# Designing an antibody against Veg protein

A threonine sits at the heart of this site on Veg protein from Tissierellia, in a loop it shares with two phenylalanines. Nearby lie an acidic strand and a helix bearing lysines.

Target sequence: MNTKEKLAMIKKVLGNNIGRKVSLTIRRSKEEYVEIKGVIEDVFTSFFTVEVETEEQKKRTVSYSYFDVLTSQVSLKAS

Starting antibody Fv: VH: QITLKESGPTLVKPTQTLTLTCTFSGFSFSTLGLSISWIRQPPGKALEWLALITSKGAVLNNPSLKSRLTVTKDTSKNQVVLTMTNMDPVDTATYYCARGGKGDALDYWGQGTLVTVSS VL: DIQMTQSPSSLSTSVGDRVTITCRASQGIDDDLAWYQQKPGKAPKLLIYEATNLQSGVASRFSGSGSGTDFTFTISSLQPEDVATYFCQQLYLPPYTFGQGTKLEIK

Structure prediction before any mutation:
Amino acid sequence: MNTKEKLAMIKKVLGNNIGRKVSLTIRRSKEEYVEIKGVIEDVFTSFFTVEVETEEQKKRTVSYSYFDVLTSQVSLKAS
Amino acid sequence: QITLKESGPTLVKPTQTLTLTCTFSGFSFSTLGLSISWIRQPPGKALEWLALITSKGAVLNNPSLKSRLTVTKDTSKNQVVLTMTNMDPVDTATYYCARGGKGDALDYWGQGTLVTVSS
Amino acid sequence: DIQMTQSPSSLSTSVGDRVTITCRASQGIDDDLAWYQQKPGKAPKLLIYEATNLQSGVASRFSGSGSGTDFTFTISSLQPEDVATYFCQQLYLPPYTFGQGTKLEIK
């Protein structure tokens, strides 16, 4: 499966899971990761959004490209 | 009836900060898949996409202008605000706000406001 | 950035003629393309989204086709009110770039 086909699949899967609770693993460096919880919020042509909870229990929206998922800069697992 | 309207100064001096407000009505800016974009068009030239903000506040900026742009919203006032720093005569253009709908295409546009940057 | 190149840059034709305008992307953009009409002194109006879908309230003489890199916008029978500049826009990767436009006139 080529890069274009993989990106299309990622977009389709995220679009089918709007509203789903997820655990995000975000790569900060080669060996350093941060895990946060969120809800898949919305899907656009080139990016998607996730609603996450900040340290003060405030919710905020963050965006990631589909390429960020393809390259494992961000990984999502259902929770 | 969906409407959008740009407001703000029409004349700005070089180095000053431009602030434009998009006031909209006729739709709920809480609907999934909606965004508000800012676009500009220099006289007689192509349109240039500047930025967008989603109904939930995610922002995406044109990388060529990244440090100069801030986009915010005030949902209670049906407003989206563009701030652009360090204005230069090359930034002279008509500035539009527009709604992103199906396929992220810009389905409703404001009338535009001409901003002239001159000493 | 994805460059969008329109052809021709201007076109003069007669009422009732078929009009064809093309847009080429510098890389594949799937069907993430919109077509707009802009009359002098006015904001653009969306005609076509996702390369082929007619926007609600737009006359059926307008159509779009293509995918990948090569896209075509067609007016099946030119009307006097269709005098305008036409733009494509890609929505595949930011910045969401526009074509330079095609100026359509009646002669």

That threonine is Thr45, and both antibody chains reach it. Numbering runs sequentially along each chain. Each step mutates the parent, meaning the best design so far. All structures and outcomes here come from comparing computer predictions, and none is measured.

Step 1. Problem: Heavy-chain Leu32, in CDR-H1, rests against target Asp42. What is expected from mutating leucine 32 to phenylalanine? Solution: Binding is likely far weaker than the parent's. No reliable bound arrangement emerges, perhaps because a bulky, nonpolar ring suits this acidic patch poorly.

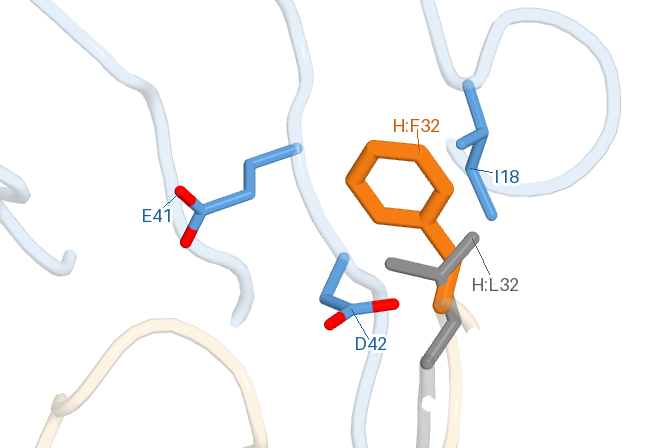
Heavy-chain leucine 32 (gray) to phenylalanine (orange), with target Ile18, Glu41 and Asp42 in blue. Here and below, any dashes link polar atoms that lie close in one sampled model; the text goes by what most predictions agree on, which may be fewer bonds.

Step 2. Problem: In CDR-L3, light-chain Leu93 and Pro94 graze target Ser46. Would leucine 93 to isoleucine plus proline 94 to serine outperform the parent? Solution: No, the pair is predicted to fall far short. The antibody's placement becomes uncertain. The loop may change shape, but neither mutation can be blamed alone.

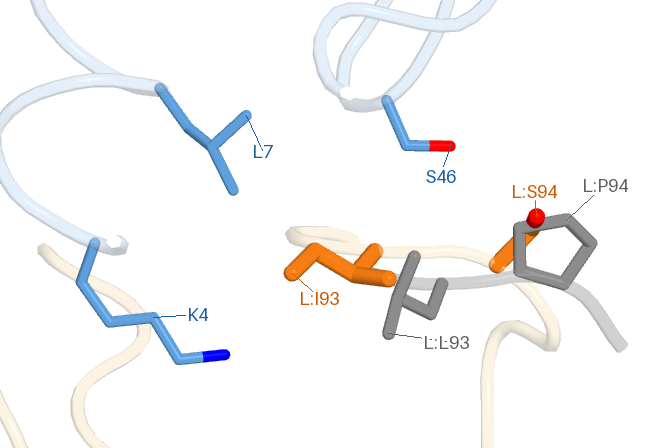
Light-chain leucine 93 to isoleucine and proline 94 to serine, with target Lys4, Leu7 and Ser46.

Step 3. Problem: Heavy-chain Asp104, in CDR-H3, lies against target Phe44 and Thr45, hydrogen bonding to the threonine's backbone and side chain. How does aspartate 104 to histidine compare? Solution: Modelled binding is much weaker, and the contacts are unclear. A larger, mostly neutral ring probably cannot reproduce the carboxylate's hydrogen bonds.

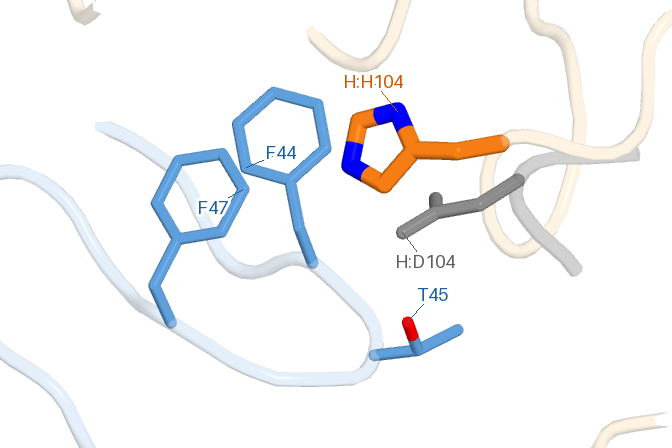
Heavy-chain aspartate 104 to histidine, overlaid on the parent's pose, with target Phe44, Thr45 and Phe47.

Step 4. Problem: Would heavy-chain aspartate 104 to leucine, replacing that same partner of target Phe44 and Thr45, impair recognition? Solution: Yes, predicted recognition suffers, though less than with histidine. The complex is again uncertain. Leucine is closer to aspartate in shape, but its side chain cannot hydrogen bond, which likely matters here.

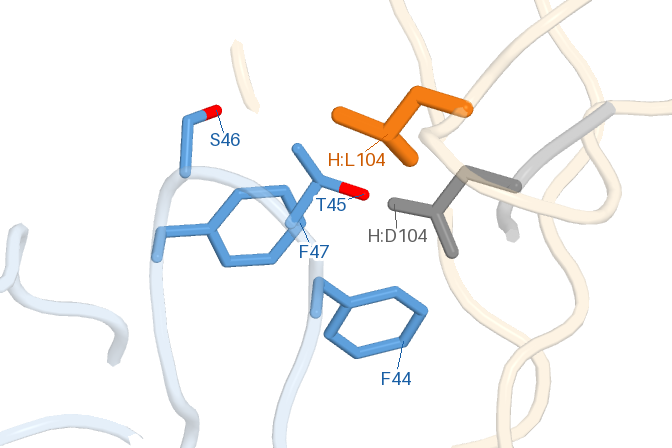
Heavy-chain aspartate 104 to leucine, with target Phe44, Thr45, Ser46 and Phe47.

Step 5. Problem: Next door, heavy-chain Gly103 only brushes target Thr45. Does glycine 103 to leucine strengthen binding? Solution: No, computed binding drops sharply, leaving no dependable pose. CDR-H3 may need glycine's small size or its backbone freedom.

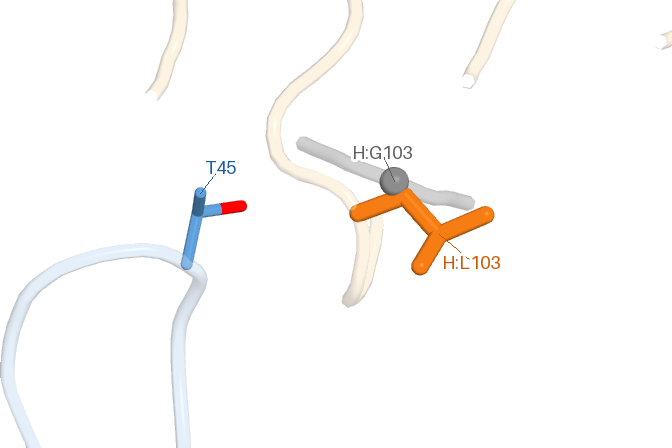
Heavy-chain glycine 103 to leucine, beside target Thr45.

Step 6. Problem: Light-chain Leu91, in CDR-L3, hydrogen bonds through its backbone to target Thr45. What should we expect from leucine 91 to isoleucine? Solution: Binding is likely much impaired. The model cannot settle on an interface. Branching closer to the main chain might shift the backbone that makes the bond.

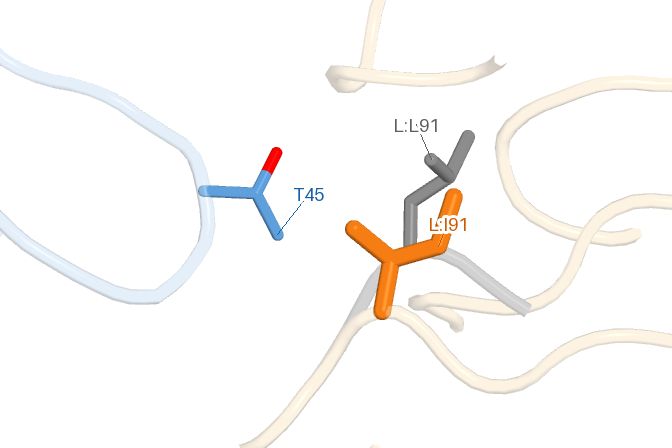
Light-chain leucine 91 to isoleucine, beside target Thr45.

Step 7. Problem: Heavy-chain Leu32 leans on target Asp42. Would leucine 32 to histidine outperform the parent? Solution: Yes, it is predicted to bind better, and it becomes the new parent. His32 sits against target Glu41 and Asp42, hydrogen bonding to the Glu41 backbone and to Asp42. Its ring nitrogens plausibly give this polar patch partners that leucine and phenylalanine lack.

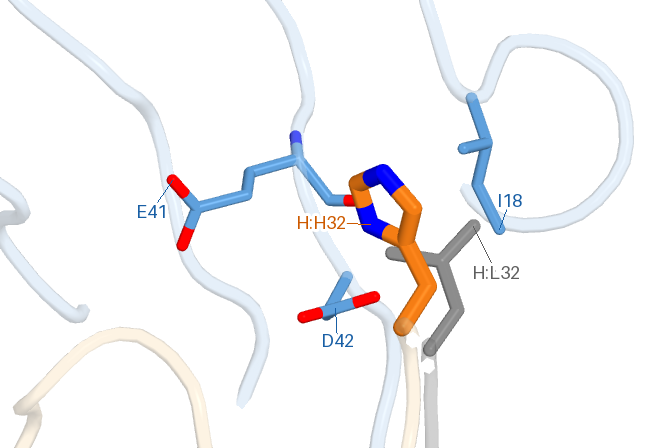
Heavy-chain leucine 32 to histidine, with target Ile18, Glu41 and Asp42.

Step 8. Problem: With heavy-chain His32 now bonded to target Glu41 and Asp42, how does histidine 32 to lysine compare? Solution: It is expected to bind far more weakly, and its contacts cannot be trusted. Positive charge alone seems insufficient, so histidine's compact geometry may be what counts.

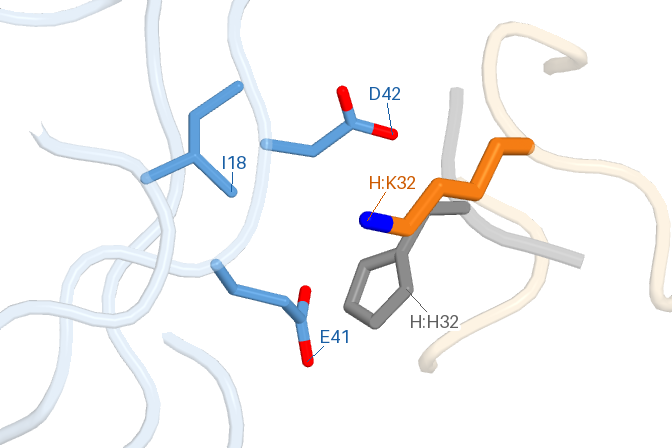
Heavy-chain histidine 32 to lysine, with target Ile18, Glu41 and Asp42.

Step 9. Problem: Heavy-chain Leu34, in CDR-H1, skims target Phe44, while heavy-chain Asp104 engages Phe44 and Thr45. Would leucine 34 to aspartate plus aspartate 104 to tyrosine impair recognition? Solution: Yes, severely, in the prediction. No convincing complex appears. Losing Asp104 could be enough, given steps 3 and 4, but the two effects cannot be separated.

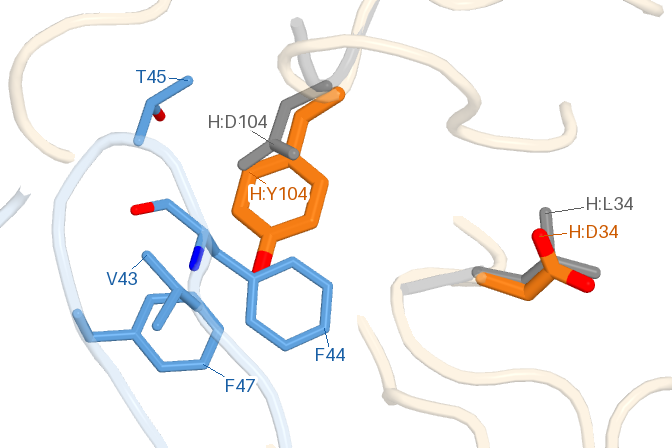
Heavy-chain leucine 34 to aspartate and aspartate 104 to tyrosine, overlaid on the parent's pose, with target Val43, Phe44, Thr45 and Phe47.

Step 10. Problem: Light-chain Leu93 makes glancing contact with target Ser46. Does leucine 93 to arginine strengthen binding? Solution: No, modelled binding gets much weaker, and the pose is doubtful. So slight an original contact does not explain the loss.

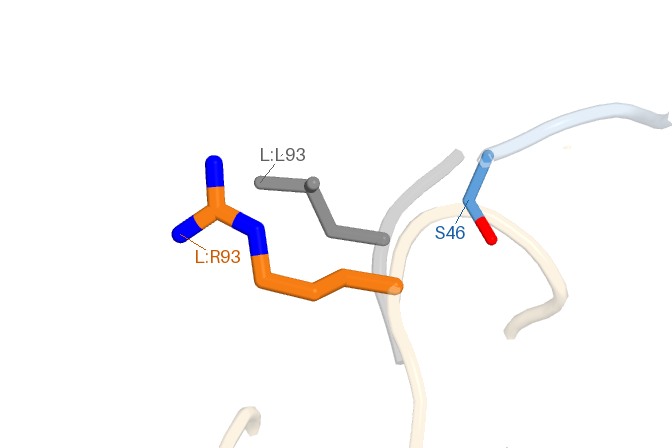
Light-chain leucine 93 to arginine, beside target Ser46.

Step 11. Problem: Heavy-chain Gly103 just reaches target Thr45. What is the expected result of glycine 103 to threonine? Solution: Binding is likely far poorer, with no clear docking position. Even a modest polar side chain may crowd or strain this loop.

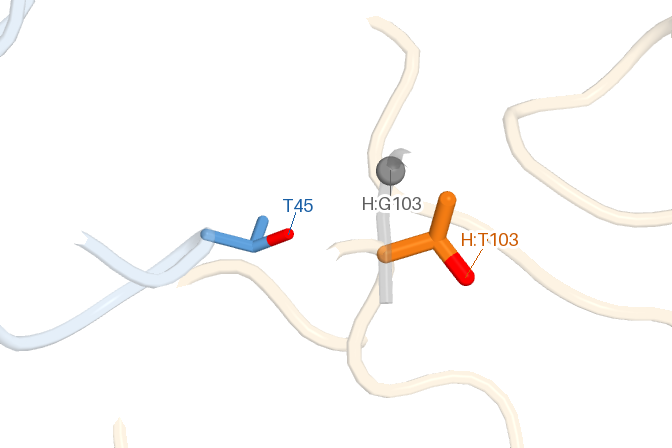
Heavy-chain glycine 103 to threonine, beside target Thr45.

Step 12. Problem: Heavy-chain Ala58, in CDR-H2, lightly touches target Thr49, Thr61 and Ser63, and light-chain Pro94 grazes target Ser46. Would alanine 58 to valine plus proline 94 to leucine outperform the parent? Solution: Yes, predicted binding improves, and both carry forward. Val58 nestles against Thr49 and Thr61, while Leu94 only brushes target Ser46 and Phe47. A backbone hydrogen bond from heavy-chain Lys56 to Thr61 disappears. Fuller packing may outweigh that loss, though neither mutation is tested alone.

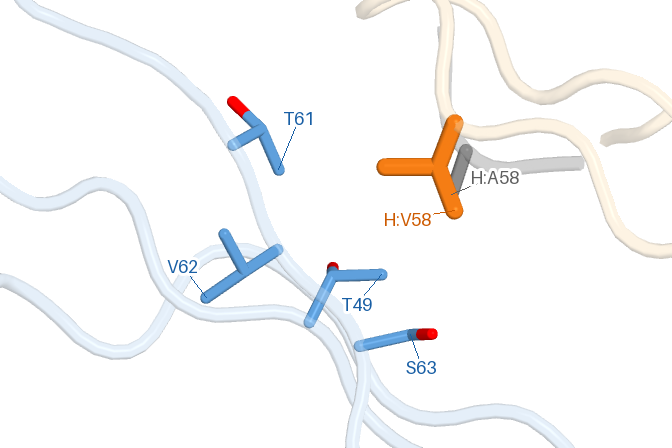
Heavy-chain alanine 58 to valine, with target Thr49, Thr61, Val62 and Ser63.

Step 13. Problem: Heavy-chain His32 still hydrogen bonds to target Asp42 and the Glu41 backbone. How does reverting histidine 32 to leucine compare with the new parent? Solution: Computed binding is far weaker, and the interface becomes uncertain. This supports the idea that histidine's hydrogen bonds matter.

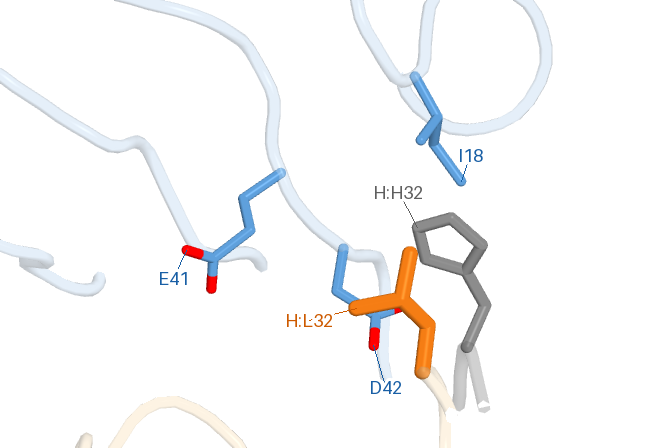
Heavy-chain histidine 32 to leucine, with target Ile18, Glu41 and Asp42.

Step 14. Problem: Heavy-chain Gly103 has only marginal contact with target Thr45. Would glycine 103 to arginine impair recognition? Solution: Yes, predicted recognition falls steeply, without a credible pose. Nonpolar, polar and charged replacements all lose, suggesting a need for glycine itself.

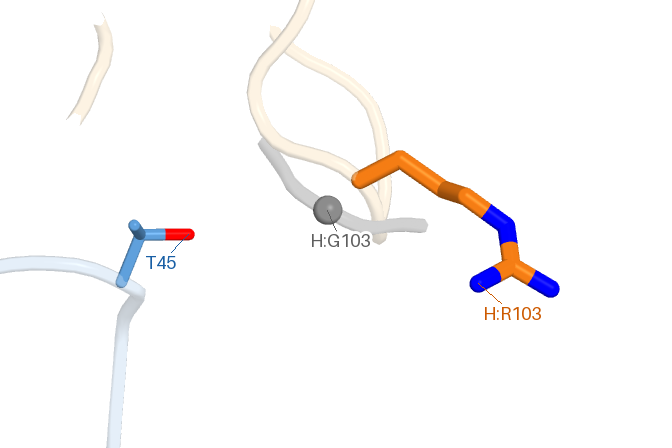
Heavy-chain glycine 103 to arginine, beside target Thr45.

Step 15. Problem: Light-chain Tyr92, in CDR-L3, skims target Leu7, Thr45 and Ser46. Does tyrosine 92 to aspartate strengthen binding? Solution: Yes, modelled binding improves, and this variant becomes the parent. Asp92 forms a salt bridge with target Lys4, which also pairs with light-chain Asp30. A complementary charge appears more useful here than a loosely engaged ring.

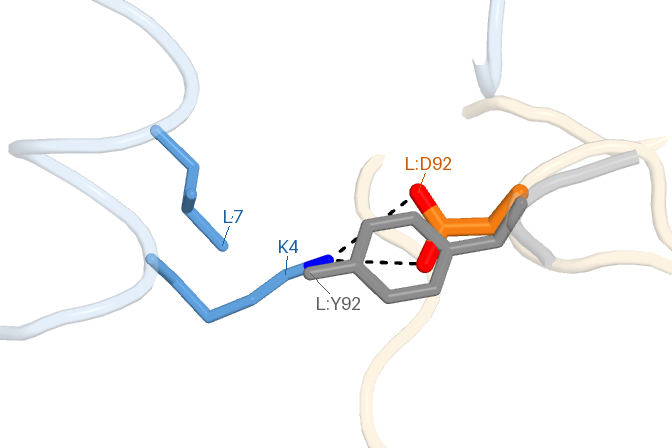
Light-chain tyrosine 92 to aspartate, with target Lys4 and Leu7.

Step 16. Problem: The backbone of heavy-chain Gly33, in CDR-H1, hydrogen bonds to target Asp42, and light-chain Asp30, in CDR-L1, pairs with target Lys4. What is expected from glycine 33 to asparagine plus aspartate 30 to glutamate? Solution: Binding is likely greatly impaired, and the new contacts are unresolved. Asparagine might distort its loop, or the longer acid might misplace its charge.

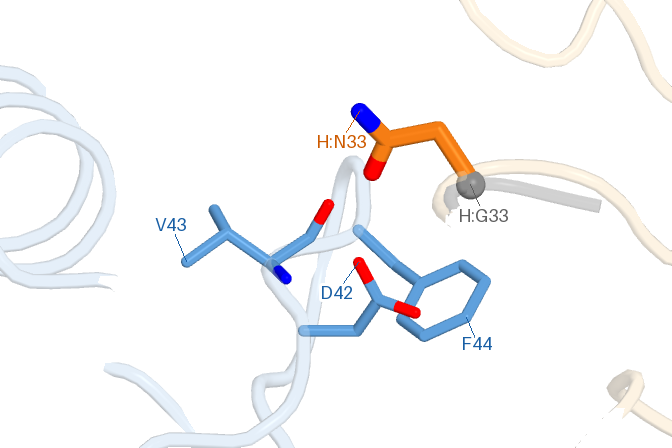
Heavy-chain glycine 33 to asparagine, with target Asp42, Val43 and Phe44.

Step 17. Problem: Would heavy-chain glycine 33 to proline, at that same backbone contact with target Asp42, outperform the parent? Solution: No, it is predicted to do much worse, with no trustworthy placement. Proline restricts the backbone and lacks an amide hydrogen, and either feature could break the bond.

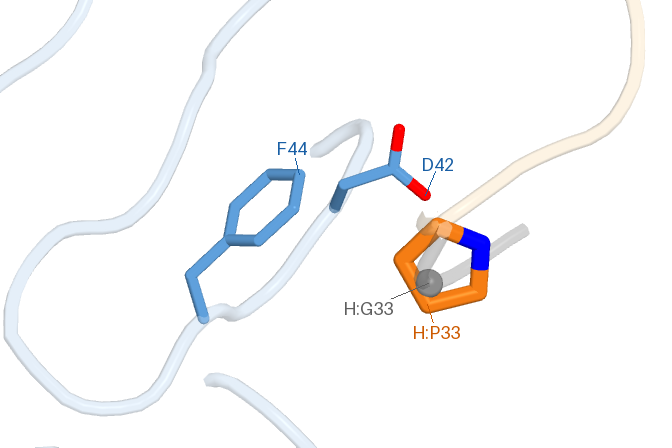
Heavy-chain glycine 33 to proline, with target Asp42 and Phe44.

Step 18. Problem: Heavy-chain Leu52, in CDR-H2, presses against target Phe47. How does leucine 52 to alanine compare? Solution: Expected binding is much weaker, and the complex is poorly defined. Alanine is probably too short to cover the aromatic ring.

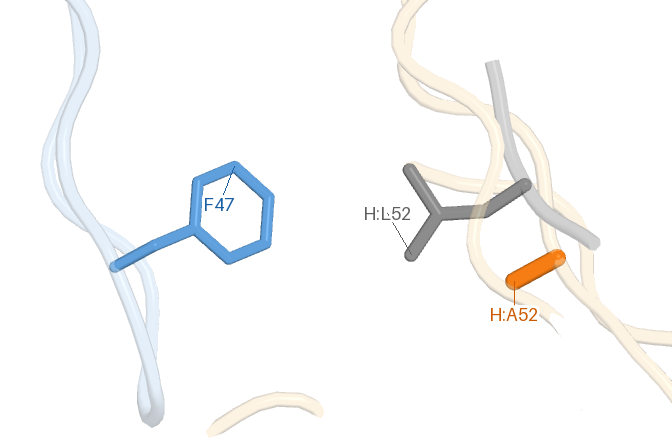
Heavy-chain leucine 52 to alanine, beside target Phe47.

The best design is the parent from step 15, predicted to bind far better than the start and with a confidently modelled interface. It carries heavy-chain His32 and Val58 with light-chain Asp92 and Leu94.

Final antibody Fv: VH: QITLKESGPTLVKPTQTLTLTCTFSGFSFSTHGLSISWIRQPPGKALEWLALITSKGVVLNNPSLKSRLTVTKDTSKNQVVLTMTNMDPVDTATYYCARGGKGDALDYWGQGTLVTVSS VL: DIQMTQSPSSLSTSVGDRVTITCRASQGIDDDLAWYQQKPGKAPKLLIYEATNLQSGVASRFSGSGSGTDFTFTISSLQPEDVATYFCQQLDLLPYTFGQGTKLEIK

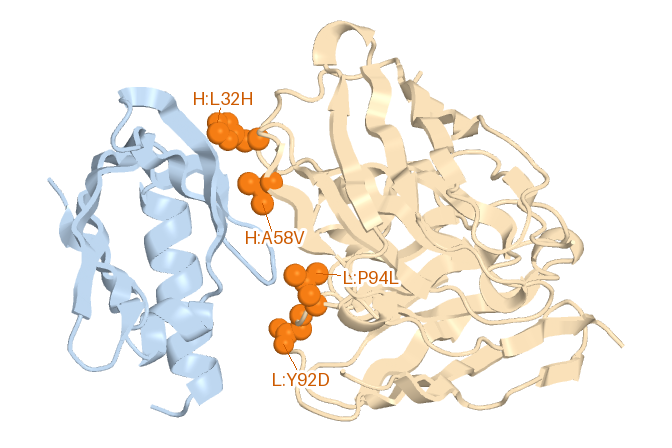
The whole final complex, with the target pale blue, the antibody pale orange and the side chains that differ from the start as orange spheres.

What does this target want? At its central loop, the predictions favor hydrogen bonding beside nonpolar packing. Heavy-chain Asp104 and the light-chain Leu91 backbone hold target Thr45, while light-chain Tyr96 bonds to target Ser46. Heavy-chain Leu52, Thr54 and Leu60 cover target Phe47, with Thr54 also reaching Phe44.

Around that loop, they favor histidine at heavy-chain 32 and glycine at 33, facing the acidic strand. Aspartates suit the helix: light-chain Asp30 and Asp92 pair with target Lys4, and light-chain Asp32 with target Lys11. Heavy-chain Val58 fits against target Thr49 and Thr61, though its benefit is seen only alongside light-chain Leu94.

The predictions argue against replacing heavy-chain Gly33, Gly103 or Asp104, shrinking heavy-chain Leu52, or putting leucine, phenylalanine or lysine at heavy-chain 32. They also favor keeping light-chain Leu91 and Leu93, a reminder that even a conservative swap or a change at a faint contact can be costly.